# Substitutions in an antibody Fv directed at Dictyostelium Tim50

Target sequence: PGGKKYTLVIDIDALTEITKTSKYPTLYKRAGLDFFLDHLRKDYEIYLYFNGNIPQNKYEQLQFKIDTNGKYFTGLLYPETGIKERNQFSKKIEMLDRDPSKVIFIDAASPYDHPNVINIGKFKSNSKDKLLIELLPVLESF

Starting Fv: VH: EVQLVESGGGLVQPGGSLRLSCAASGFTFSSYSMNWVRQAPGKGLEWVSYISSSGSYIYYADSVKGRFTISRDNAKNSLSLQMNSLRDEDTAVYYCARETVEYDSYGMDVWGQGTTVTVSS VL: DIQMTQSPSSVSASVGDRVTITCRASQGIYSWLAWYQQKPGKAPKFLIYAASSLQSGVPSRFSGSGSGTDFTLTISSLQPEDFATYYCQQANSFPYTFGGGTKVEIK

The target came from the mitochondrial import inner membrane translocase subunit Tim50 of Dictyostelium discoideum. The modelled site comprised a largely polar helix (Q56–F64), the preceding loop (G52–P55), and strand and loop residues within I18–P25 and L76–T81.

Binding was never measured; all structures and outcomes were computed predictions. Binder residues are labelled heavy or light, and unlabelled residues belong to the target. Numbering is sequential along each chain.

## Round 1: heavy S31->D, heavy Y103->F, light Y30->S

In a word, the predicted effect of these substitutions was neutral. They added an acid to CDR-H1, removed a hydroxyl from CDR-H3 and shortened a CDR-L1 side chain. Neither the variant nor the starting design docked convincingly, and the starting design was retained.

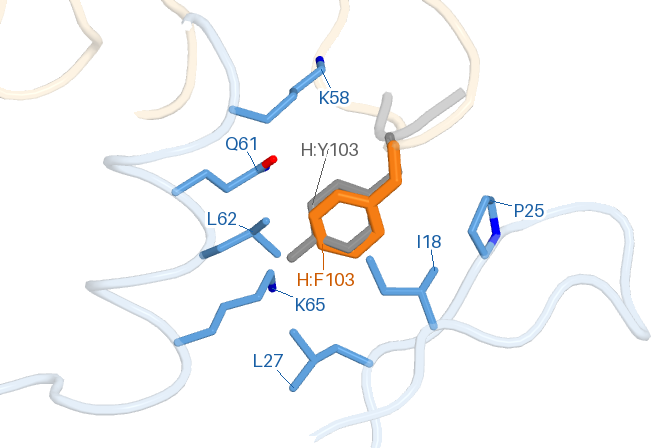
Heavy Y103->F near target P25, K58 and L62, with the old side chain gray, the new one orange and target residues blue. Here and below, any dashes link polar atoms that lie close in one sampled model; the discussion ignores those that don't recur across predictions.

## Round 2: heavy Y57->W, heavy V101->I, light Y30->S

The computed outcome was no real change in binding. Larger side chains in CDR-H2 and CDR-H3, combined with the CDR-L1 serine, left the placement uncertain and were dropped.

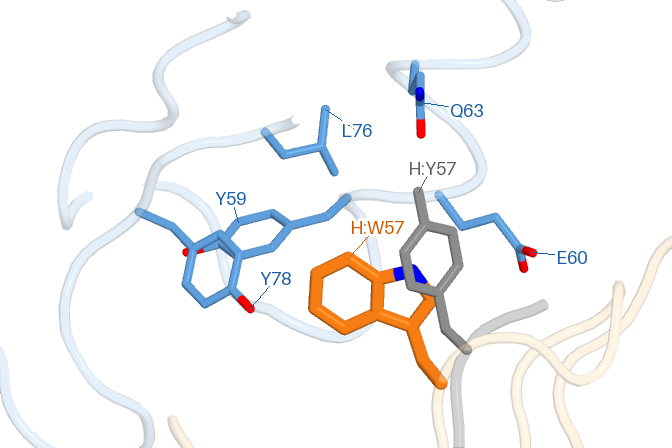
Heavy Y57->W near target E60, Q63 and L76.

## Round 3: heavy Y103->W

Following this substitution, the Fv was expected to bind as poorly as before. No reliable contacts could be assigned to the larger CDR-H3 ring, but the variant was carried forward as the best design so far.

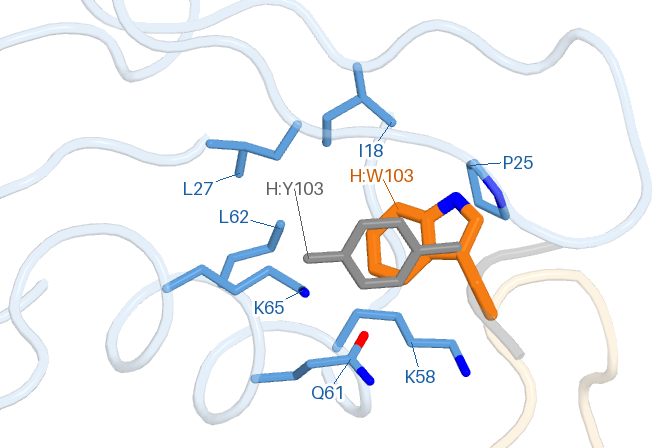
Heavy Y103->W near target P25, K58 and L62.

## Round 4: heavy W103->P, heavy Y106->E, light N92->Q

These changes seemed to do little to predicted binding. Removing two CDR-H3 aromatics and lengthening a CDR-L3 amide left the interface unresolved, and none was kept.

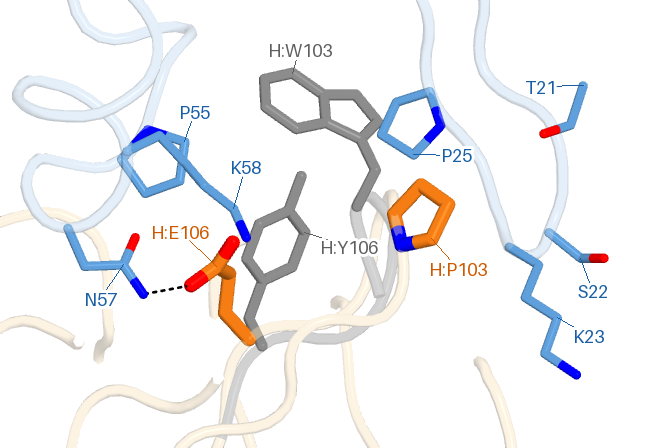
Heavy W103->P and Y106->E near target K23, P55 and K58, with the old binder overlaid on the new pose.

## Round 5: heavy W103->L, light F94->L

This variant's modelled engagement likely remained just as weak. Leucines replacing rings in CDR-H3 and CDR-L3 produced no trustworthy binding mode, so both aromatics stayed.

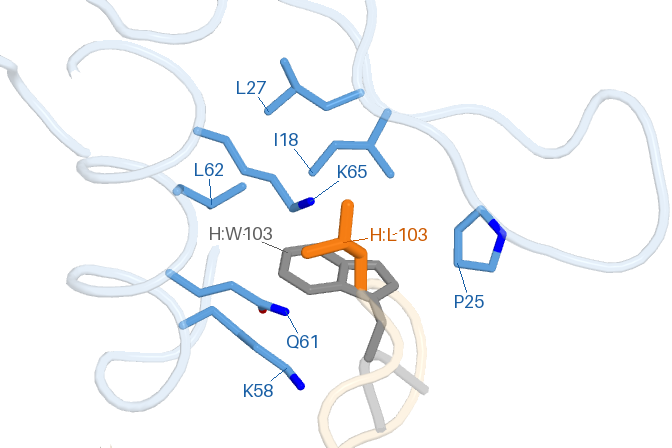
Heavy W103->L near target P25, K58 and L62.

## Round 6: heavy V101->I, heavy E102->D, light S93->R

In predicted binding, these substitutions made the Fv far superior to the best design so far, and all were carried forward. A defined interface appeared. Light R93 in CDR-L3 hydrogen-bonded to the I54 backbone and lay against Q56 and Y78, roles suited to arginine's long chain and hydrogen-donating tip.

In CDR-H3, heavy D102 rested against K23, a plausible charge match, and its backbone hydrogen-bonded to K58. Heavy I101 only grazed Y24, K58 and Q61. The gain could not be assigned to any one substitution.

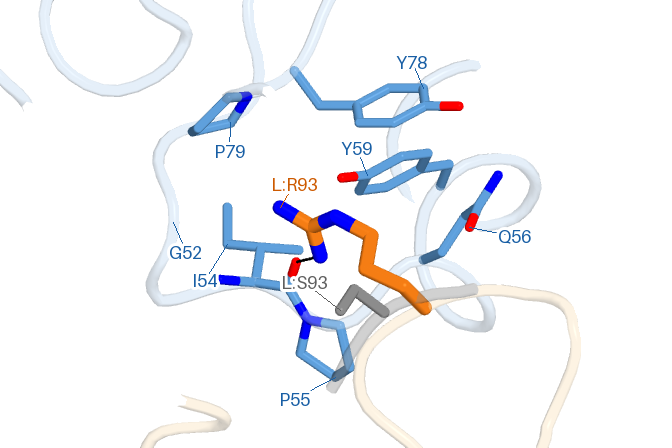
Light S93->R near target I54, Q56 and Y78.

## Round 7: heavy S33->N, heavy Y50->R

Neutral best summarized the prediction, and the pair was not kept. Heavy R50 in CDR-H2 hydrogen-bonded to the backbone of N57, a residue the tyrosine had only brushed. Heavy N33 in CDR-H1 gained marginal contact with N57 and E60. Losses elsewhere may have offset this: heavy Y59 released Q56, and heavy D102 and W103 released K23.

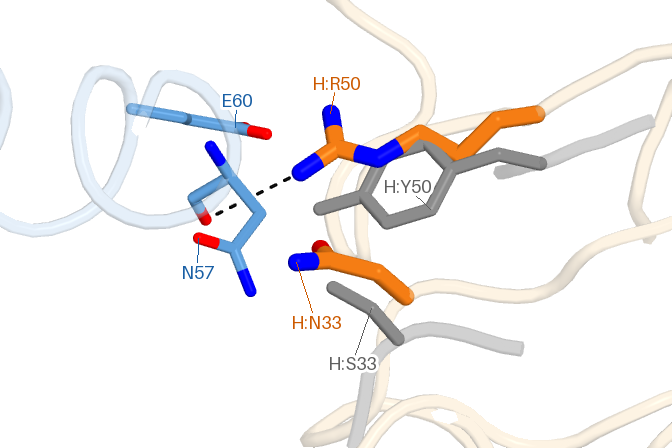
Heavy Y50->R and S33->N near target N57 and E60.

## Round 8: heavy Y57->K, heavy I101->F, light N92->D, light R93->M

These changes seemed to hurt predicted binding and were discarded. Heavy K57 lost the tyrosine's packing against E60 and L76 and its hydrogen bond to Q63, while light M93 retained only Q56. The Fv shifted, breaking the bonds from heavy S52 and S54 to E60.

Heavy F101 now lay against K23, Y24 and P25, and light D92 added bonds to Q56 and N57, but these apparently could not compensate.

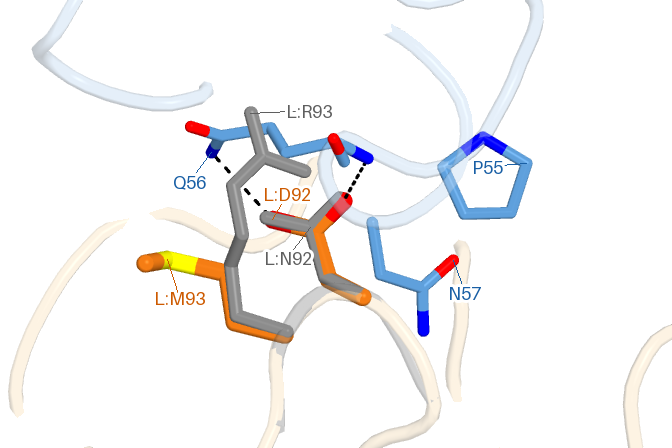
Light R93->M and N92->D near target P55, Q56 and N57, with the old binder overlaid on the new pose.

## Round 9: heavy Y50->S, heavy S53->H, light A91->T

The outcome was a predicted loss of binding, and the set was dropped. Heavy H53 in CDR-H2 turned a faint E60 contact into packing and a hydrogen bond, but heavy S50 no longer reached N57. Light T91 in CDR-L3, like alanine, skimmed P55 and N57. The Q56 and K23 contacts lost harmlessly in round 7 disappeared again, so the contacts did not clearly explain the decline.

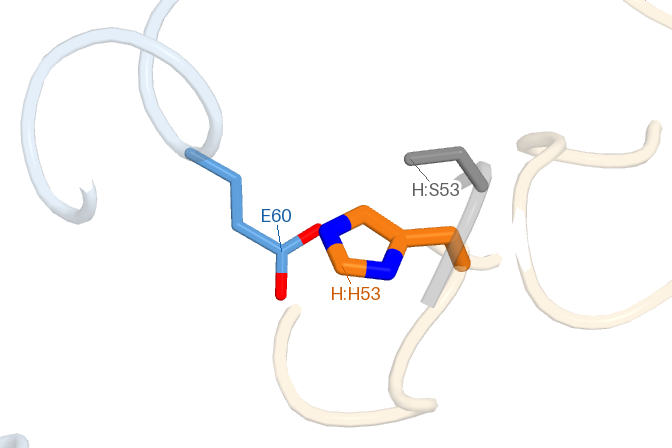
Heavy S53->H beside target E60.

## Round 10: heavy S33->N, heavy S53->Y, heavy I58->T, light Y30->R

Following these substitutions, the Fv was predicted to bind more tightly and became the best design so far. Where light Y30 had only packed against G52 and N53, arginine hydrogen-bonded to the G52 backbone and to N53. Heavy Y53 rested its ring on E60, which serine had scarcely reached.

Heavy N33 grazed N57, and heavy position 58 still made no stable contact. Light W32 gained packing against I54, and light R93 moved its bond from the I54 backbone to that of P79. Better coverage of the loop and helix may have helped, although no substitution was isolated.

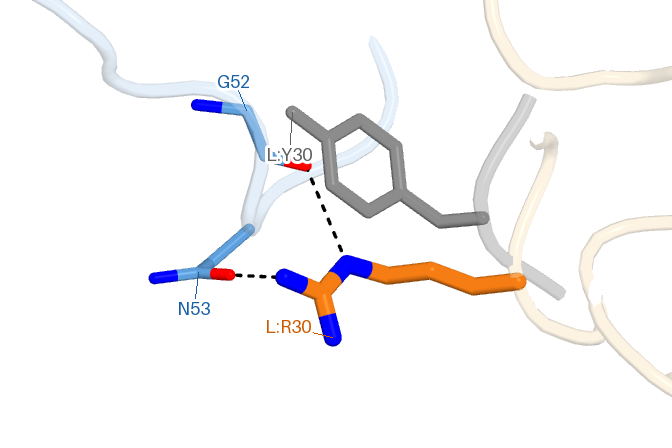
Light Y30->R beside target G52 and N53.

## Round 11: light A91->Y

This variant's modelled engagement likely faded, and alanine was retained. The tyrosine packed against P55, which alanine had merely skimmed. However, heavy Y106 moved from P55 and K58 to N57, and heavy Y50 lost its N57 packing. The ring probably crowded its neighbours.

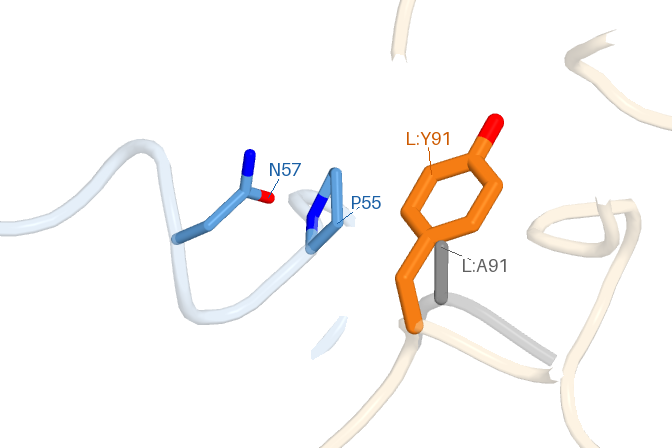
Light A91->Y beside target P55 and N57.

## Round 12: heavy D102->L, light R30->S

In predicted binding, this pair was about on par with the best design so far and was not adopted. Heavy L102 lost the K23 packing but preserved its backbone bond to K58, which needs no particular side chain. Light S30 gave up both of arginine's hydrogen bonds. New contacts, including heavy D104 with K20 and light Q27 with T81, may have compensated.

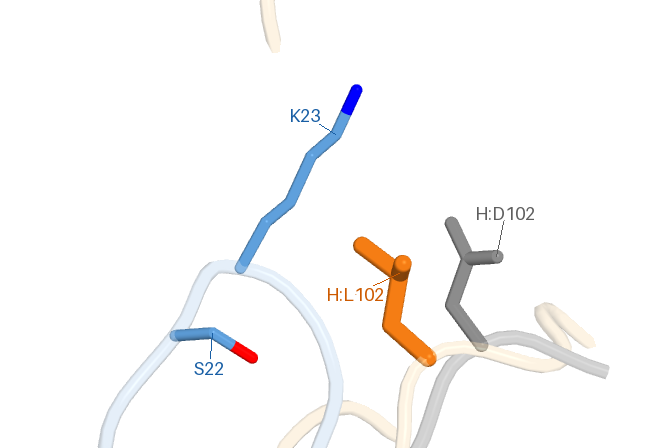
Heavy D102->L beside target S22 and K23.

## Round 13: heavy N33->H, heavy Y50->W

In brief, the prediction was slightly worse, and neither substitution was kept. Heavy H33 gained a hydrogen bond to the N57 backbone, and heavy W50 packed against N57 as tyrosine had. Heavy D104 formed a salt bridge with K20, but contacts with K23, K58 and P79 were lost, suggesting that the added bulk disturbed the fit.

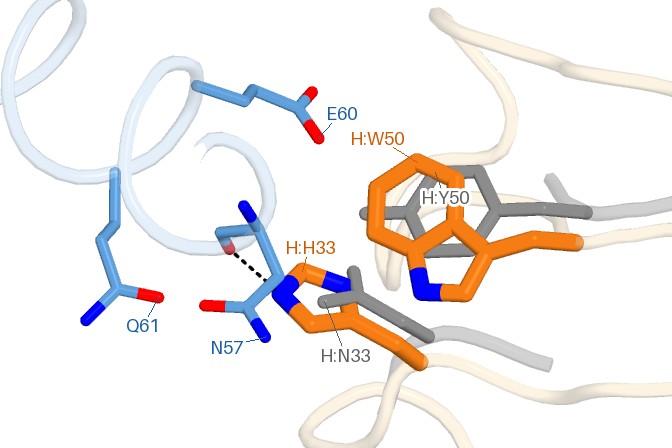
Heavy N33->H and Y50->W near target N57, E60 and Q61.

## Round 14: heavy Y106->W, light A91->Y

The computed outcome was a loss of binding, and the pair was discarded. Light Y91 again lay against P55, while heavy W106 met N57 instead of P55 and K58. Heavy Y50 and E99 both lost contacts with N57. Because light Y91 was unfavorable alone, the tryptophan's own effect remained unclear.

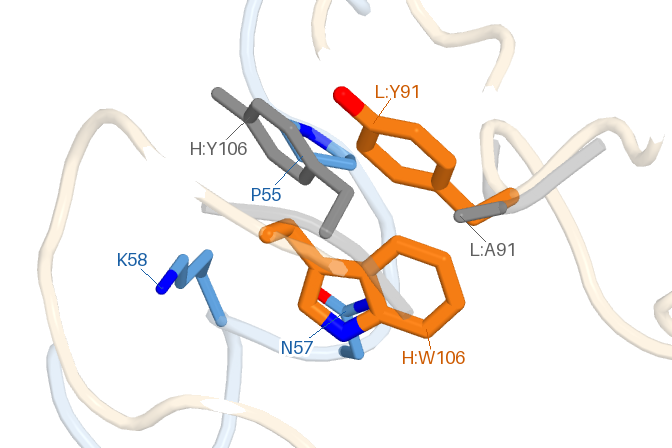
Heavy Y106->W and light A91->Y near target P55, N57 and K58.

## Final design

The round 10 design was best overall, predicted to bind far better than the start, with moderate confidence in its interface. It carried heavy S33->N, S53->Y, I58->T, V101->I, E102->D and Y103->W, plus light Y30->R and S93->R.

Final Fv: VH: EVQLVESGGGLVQPGGSLRLSCAASGFTFSSYNMNWVRQAPGKGLEWVSYISYSGSYTYYADSVKGRFTISRDNAKNSLSLQMNSLRDEDTAVYYCARETIDWDSYGMDVWGQGTTVTVSS VL: DIQMTQSPSSVSASVGDRVTITCRASQGIRSWLAWYQQKPGKAPKFLIYAASSLQSGVPSRFSGSGSGTDFTLTISSLQPEDFATYYCQQANRFPYTFGGGTKVEIK

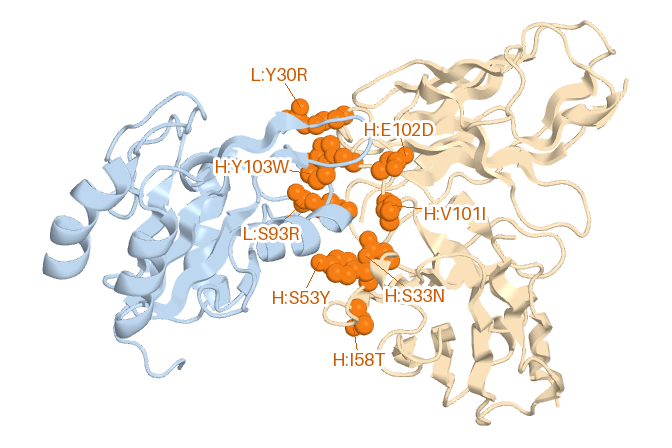
The final complex, with the target pale blue, the binder pale orange and substituted side chains as orange spheres.

## What the predictions favored

The predictions favored aromatic packing and hydrogen bonding around the target helix. Heavy Y59 and light N92, R93 and F94 held Q56, while heavy Y50, heavy E99 and light Y96 met N57. E60 was served by small hydroxyl residues at heavy 52 and 54 and tyrosines at heavy 53 and 57.

On the flanks, heavy W103 covered P25, K58 and L62, heavy Y106 covered P55 and K58, and light W32 lay along N53–P55. The largest gain combined light R93 with heavy I101 and D102. Arginine at light 30 suited the polar loop, although it and heavy D102 could be replaced together at little predicted cost.

The predictions argued most directly against a bulky residue at light 91. Less certainly, because they came from combined substitutions, they discouraged replacing heavy Y57 and light R93, or placing serine or tryptophan at heavy 50. A new local contact often brought no predicted benefit when established ones were lost.